Thioredoxin from Mycobacteriaceae posed a problem of mixed chemistry. At the site in question, nonpolar side chains from helices and strands lay among amides and charged groups, so a binder had to cover a greasy surface while accommodating the polar atoms around it. Every structure and outcome here was computed, and none was measured.

Target sequence: MTTQDITAERFNETIINNEIVLVDFWASWCGPCRAFAPTFAASSEKHPDVVHAKVDTEAEQQLAAAADIRSIPTLMAFKKGKLVFNQAGALPPAALEELVQKVKEFDIDAAMAEQENGQPE

Starting minibinder, 82 residues: DFFKKVVSDFLDKNEAFFRFIFENALMQSGVVEREKIEKRFRIGFNFFMRDSKFSKREKKELFRIFLREFFRRNRYYLKYLR

This is the structural model for those sequences.
Amino acid sequence: MTTQDITAERFNETIINNEIVLVDFWASWCGPCRAFAPTFAASSEKHPDVVHAKVDTEAEQQLAAAADIRSIPTLMAFKKGKLVFNQAGALPPAALEELVQKVKEFDIDAAMAEQENGQPE
Amino acid sequence: DFFKKVVSDFLDKNEAFFRFIFENALMQSGVVEREKIEKRFRIGFNFFMRDSKFSKREKKELFRIFLREFFRRNRYYLKYLR
Repeated sequence: MTTQDITAERFNETIINNEIVLVDFWASWCGPCRAFAPTFAASSEKHPDVVHAKVDTEAEQQLAAAADIRSIPTLMAFKKGKLVFNQAGALPPAALEELVQKVKEFDIDAAMAEQENGQPE
Repeated sequence: DFFKKVVSDFLDKNEAFFRFIFENALMQSGVVEREKIEKRFRIGFNFFMRDSKFSKREKKELFRIFLREFFRRNRYYLKYLR
């Protein structure tokens, strides 16, 4: 599986229609972004069940502004449409692999049910 | 009414984006400032409504309905608004 370049128009359907989505916010002028790209691509090959999406913040300035992206690269993870990880900066390969494993193991249905049903008593 | 239906359809398509904006703000600081989140929501709302045939005045009213309906659908977010 290779990485996917996505636009703001496809952002919603990408995170809704896929169980796990990682998003790398980047720009071509950003040296650390270019240095992280091979690590992200390798992860996409190892985990075909996980969408690895890339958002070019120069091309998608309104999306970046609405999301308050203040530094790049920024890595986010979504499970069943919910944001479960957000960190500015690149991850080393071992840390990215650990993130993928933790997201796969995370019981998002239980977390969302607890959040929505909160015990108001 | 027609505007509430328009907003409902808009949220059915785009709600995930606005949940993302809210959750991102919450993850960053543990609390979400109402004025700041509404500004970011307005940026996103205007973007996704850019090709609509509604007037500027109509989009302003639609945005007010959007905010009410979004938080009605996502009531648990209210405990984090300040």

The starting design served as the first reference. Its helix 1 set F17 against target F11, L63 and A66, and F20 against target F11, A67, M76, F78 and L83. Helix 2 brought R40, I43, F47 and R50 to the interface. All swaps were made in the binder.

Round 1 combined F to Y at position 20, E to I at position 23 and R to W at position 40, and ranked far lower. No reliable pose emerged. In the reference, F20 had occupied the nonpolar patch, while E23 and R40 had formed salt bridges with target K82 and D68, respectively. Burying a hydroxyl, removing charge pairs or adding a bulky indole could each have been costly, but their effects could not be separated.

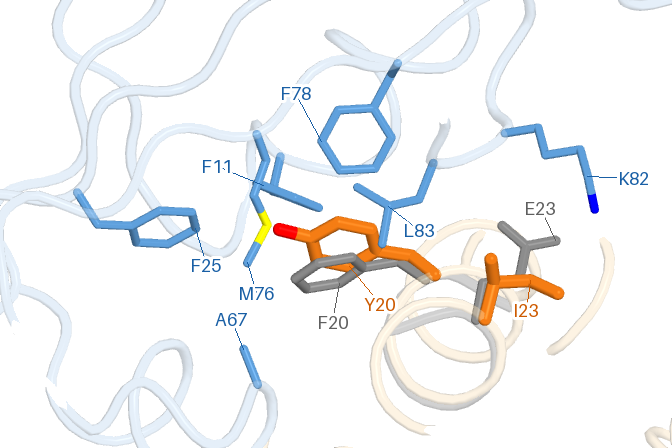
F to Y at position 20 and E to I at position 23, laid onto the reference pose, with old side chains gray, new ones orange, and target residues including F11, M76, F78, K82 and L83 blue. In every panel, a dashed line is a polar contact in that particular model; the text goes by what most predictions agree on, which may be fewer bonds.

Round 2 swapped N to Q at position 24, in helix 1, for a predicted loss. Both amides hydrogen-bonded to the backbone of target A67 and rested against L83, but glutamine missed the bond to target N86. Binder R40 also traded its salt bridge with target D68 for a bond to the A66 backbone. The extra methylene probably made the side chain too long for this spot.

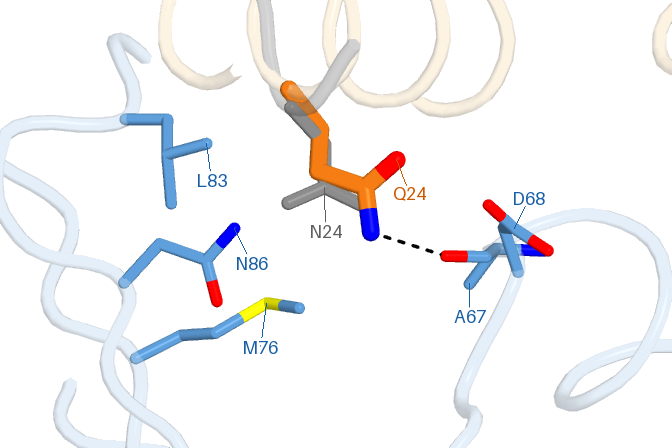
N to Q at position 24, among target A67, D68, L83 and N86.

In round 3, R to K at position 50 left the ranking about level. Either residue made a salt bridge from helix 2 to target E9, suggesting that the positive charge mattered more than the group carrying it. The reference kept arginine.

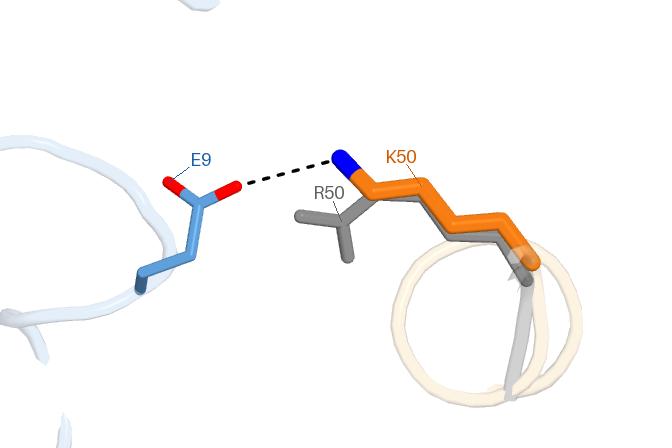
R to K at position 50, beside target E9.

Round 4 tried N to Y at position 14, E to M at position 23 and R to K at position 50. The predicted effect was negative. Where N14 had hydrogen-bonded to target N12, tyrosine only grazed it. M23 leaned on target L83 but gave up glutamate's bond to that residue's backbone and its salt bridge with target K82, and binder M27 lost contact with target N86. K50 still paired with target E9 and had been neutral alone, so the cost likely arose at position 14, 23 or both.

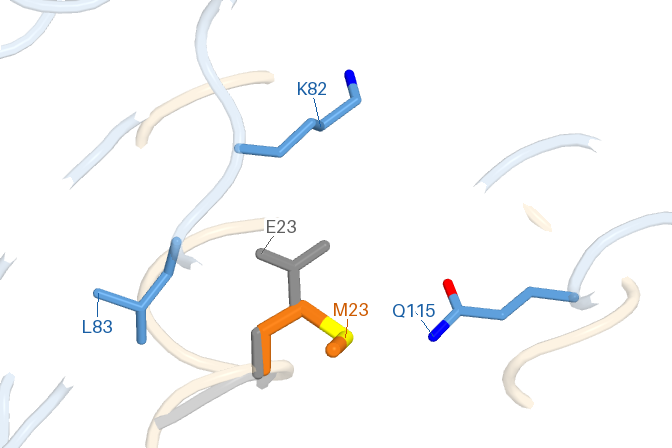
E to M at position 23, with target K82, L83 and Q115.

Round 5 changed R to K at position 40, F to I at position 47 and R to K at position 50, all in helix 2. The variant ranked higher and became the reference. K40 kept the salt bridge with target D68, no longer touched A66, and avoided arginine's close approach to the positive target R70. I47 met target A8 and Q62 as phenylalanine had, and K50 held on to target E9. Binder E23 lost its bond to the target L83 backbone. Less repulsion at 40 and a better fit at 47 were both plausible causes.

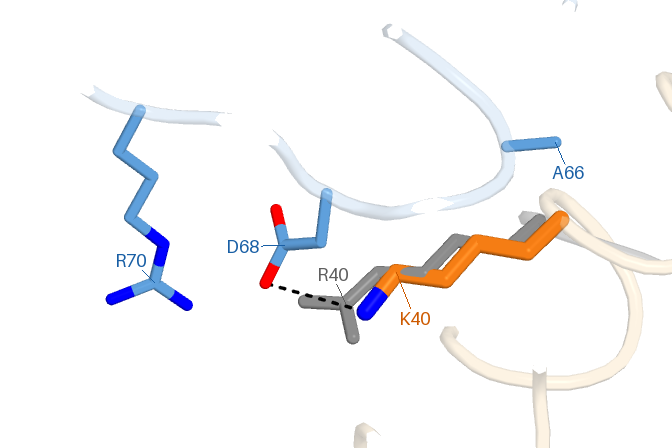
R to K at position 40, near target A66, D68 and R70.

Round 6, with N to D at position 14, E to D at position 23 and I to K at position 47, was strongly disfavored by the calculation. The binder could not be placed with confidence. Beforehand, N14 had brushed target N12, E23 had paired with target K82, and I47 had covered target A8 and Q62. A shorter acid might have fallen short of K82, and lysine might have put a charge into a packing site, but neither idea was tested alone.

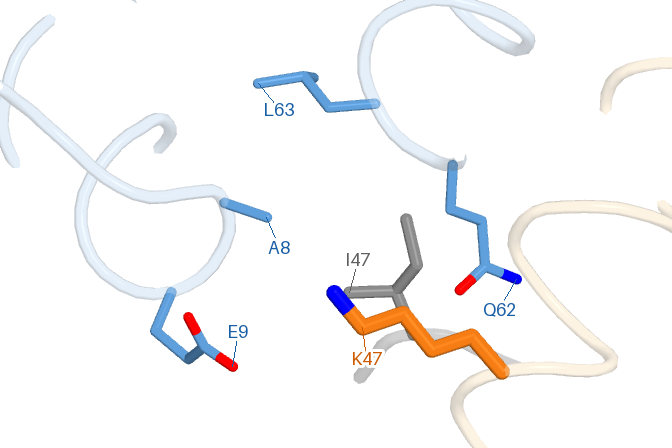
I to K at position 47, with target A8, E9, Q62 and L63.

In round 7, Q to K at position 28 gave a predicted gain and was carried forward. The glutamine, in helix 1, had made only a glancing contact with target N86. Lysine formed a salt bridge with target D68 and a hydrogen bond to its backbone. A long, flexible cation apparently suited this loop, where a carboxylate and a carbonyl were both within reach.

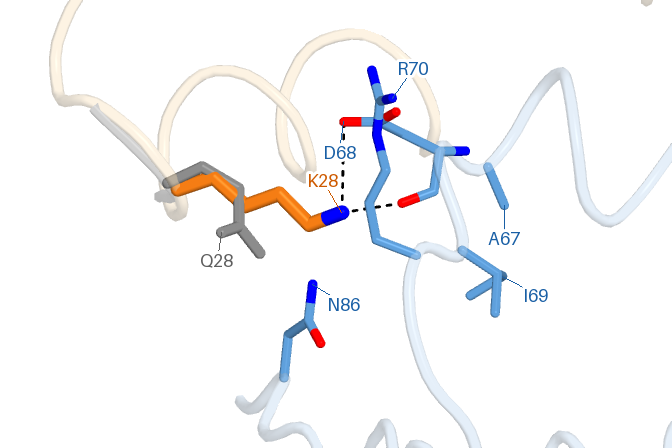
Q to K at position 28, near target D68, R70 and N86.

Round 8 swapped R to E at position 19, in helix 1, and ranked about the same. Arginine had no consistent target partner, and glutamate only just reached target K82. That approach was presumably too loose to matter, and the swap was not kept.

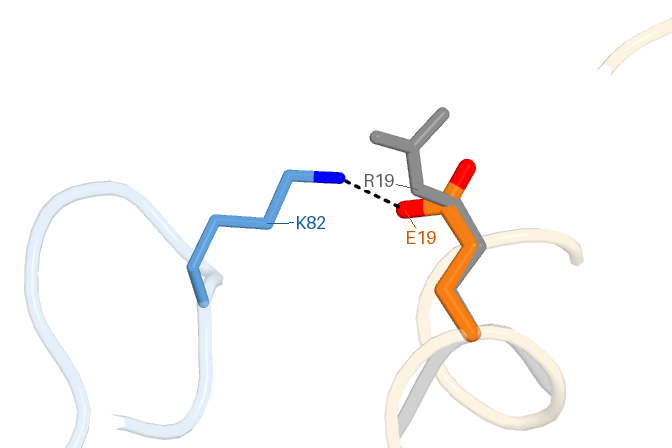
R to E at position 19, with target K82.

For round 9, D to N at position 51, the predicted effect was neutral. Neither side chain at this loop position engaged the target steadily, and the reference stood.

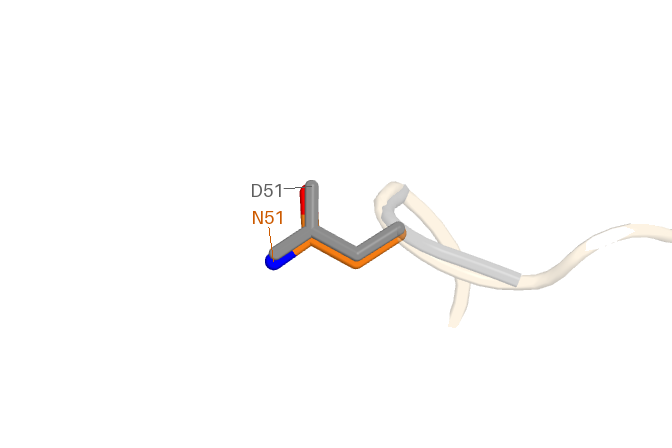
D to N at position 51, with no target residue near enough to draw.

Round 10 changed E to K at position 61, with no appreciable shift in rank. This helix 3 residue lay away from the interface in both forms, which probably explained why even a charge reversal was tolerated. Glutamate stayed.

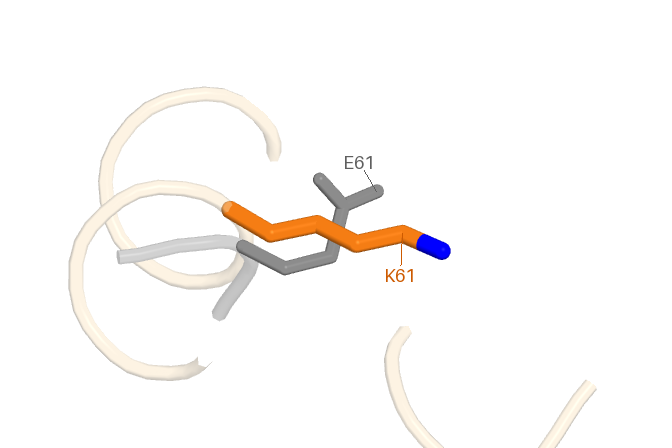
E to K at position 61, too far from the target for any of its residues to appear.

Round 11 joined R to E at position 19, E to M at position 23 and L to K at position 26, all in helix 1. The variant was expected to be a stronger binder and replaced the reference. E19 now made the salt bridge to target K82 that E23 had held, while M23 settled against target L83. K26 dropped leucine's contact with target P120 and found no lasting substitute. Binder Y76 gained contact with target Q119, and binder M27 lost target V84.

E19 had been neutral alone, and M23 had been part of a predicted loss in round 4. Together they may have divided the work, with one supplying the charge and the other adding nonpolar surface, although a contribution from K26 could not be excluded.

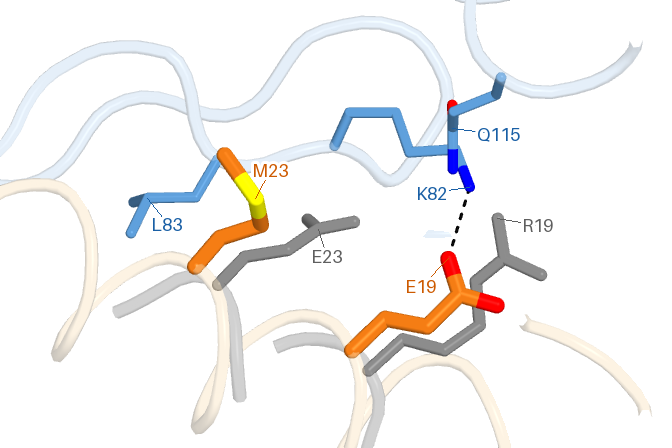
E to M at position 23 and R to E at position 19, with target K82, L83 and Q115.

In round 12, F to H at position 17 brought a large predicted loss. Phenylalanine had nestled among target F11, L63 and A66, with its backbone hydrogen-bonded to target N12, whereas histidine yielded no dependable pose. The smaller, more polar imidazole was likely a poor match for these hydrocarbon surroundings, despite being aromatic.

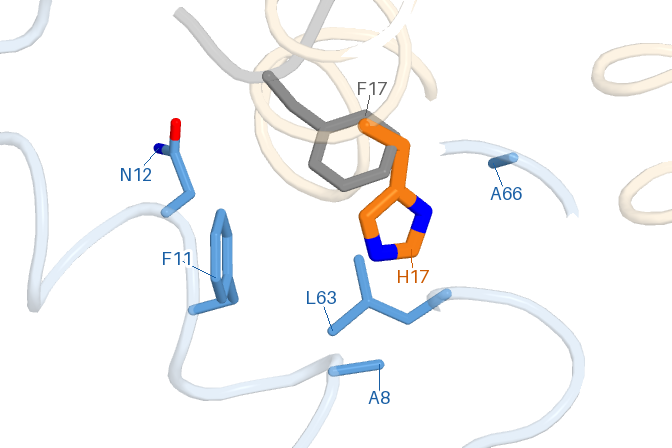
F to H at position 17, among target F11, N12, L63 and A66.

Round 13 took D to E at position 9, K to E at position 13 and N to A at position 24, and ranked lower. Binder position 9 had no steady target contact either way, and position 13 continued to skim target N12. Alanine, however, lost asparagine's hydrogen bonds to target N86 and the A67 backbone, and scarcely reached L83. The missing amide was the likeliest cause, and a new contact between binder M27 and target N86 evidently did not compensate.

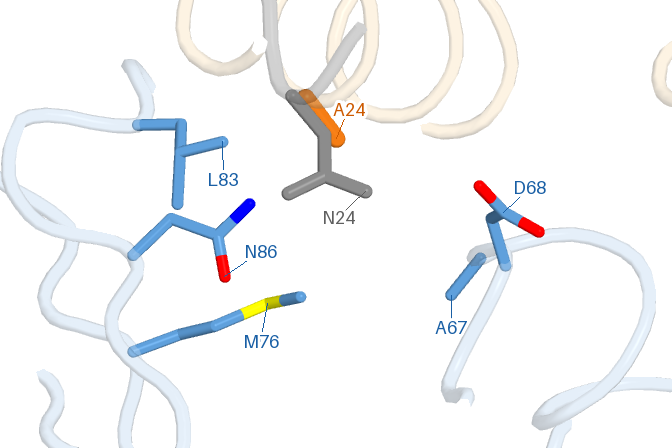
N to A at position 24, near target A67, L83 and N86.

Round 14 repeated D to N at position 51 on the current reference, again with neither a predicted gain nor a loss. The loop residue remained clear of the target. Binder Y76 lost contact with target Q119, for no evident local reason, and the swap was set aside.

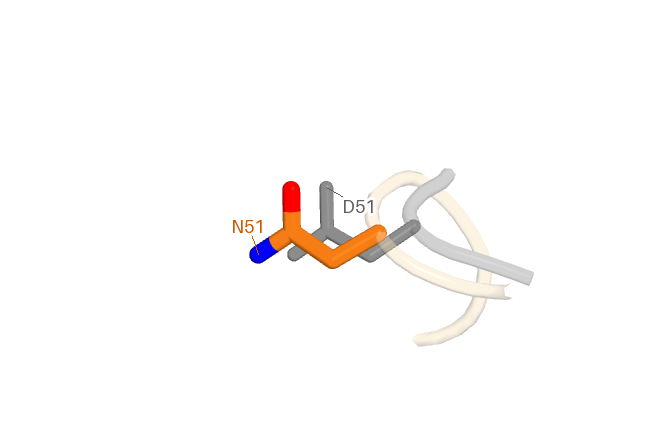
D to N at position 51, without any target residue in drawing range.

Round 15 swapped I to F at position 47, and the predicted effect was strongly negative. Isoleucine had sat against target A8 and Q62, but the ring lay against A8 and E9. Binder I43 lost contact with target A65, as did binder N24 with target L83, suggesting that the bulk disturbed the seating of both helices. Phenylalanine had reached target Q62 in the starting design, so its fit seemed to depend on the surrounding sequence. The result supported a role for I47 in round 5 without proving it.

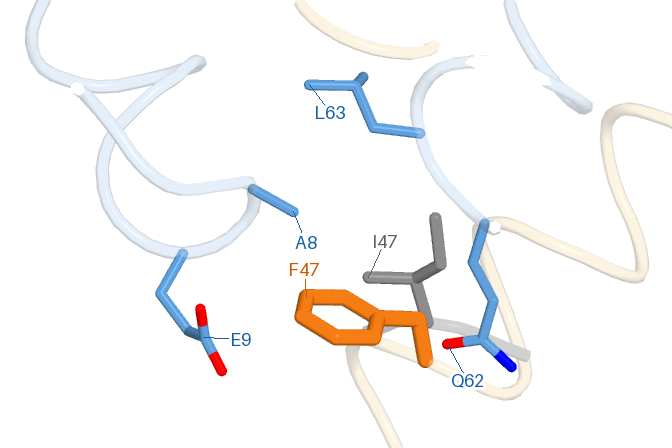
I to F at position 47, with target A8, E9, Q62 and L63.

Round 16 tested N to A at position 24 alone, giving a design expected to be a weaker binder. The alanine backbone hydrogen-bonded to target N86, and binder M27 also reached that residue. Yet position 24 lost its bond to the target A67 backbone, and both it and binder F20 lost their packing against target L83. With the longer glutamine also disfavored, asparagine appeared to offer a fitting combination of length and polarity.

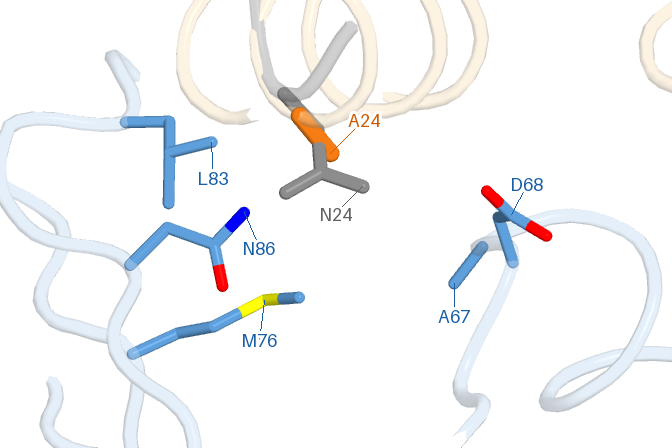
N to A at position 24, among target A67, M76, L83 and N86.

The best design was the reference from round 11, which ranked far higher than the start and had a confidently predicted interface. It carried K40, I47 and K50 from round 5, K28 from round 7, and E19, M23 and K26 from round 11.

Final sequence: DFFKKVVSDFLDKNEAFFEFIFMNAKMKSGVVEREKIEKKFRIGFNIFMKDSKFSKREKKELFRIFLREFFRRNRYYLKYLR

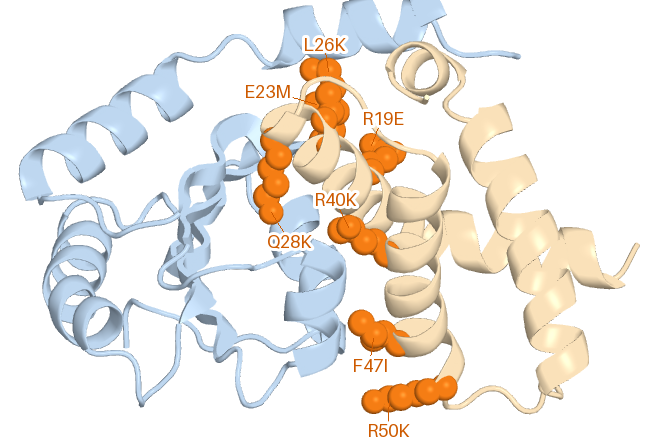
The whole final complex, with the target pale blue, the binder pale orange, and side chains that differ from the start as orange spheres.

Overall, the predictions favored a nonpolar core on binder helix 1, with F17 and F20 covering the patch around target F11, I21 against target A66 and A67, and M23 and M27 along the strand bearing target L83. Within that core they preferred a short amide at position 24, linking target N86 and the A67 backbone. On helix 2, a compact isoleucine at 47 suited target A8 and Q62.

Around the core, the favored design matched charges: K28 and K40 lay by target D68, E19 paired with target K82 once position 23 was nonpolar, and either lysine or arginine at 50 served target E9. The swaps at positions 51 and 61 made little difference. The predictions argued against histidine at 17, glutamine or alanine at 24, and a bulky ring at 47. Tyrosine at 14 or 20, tryptophan at 40 and lysine at 47 called for caution too, though they were disfavored only alongside other swaps.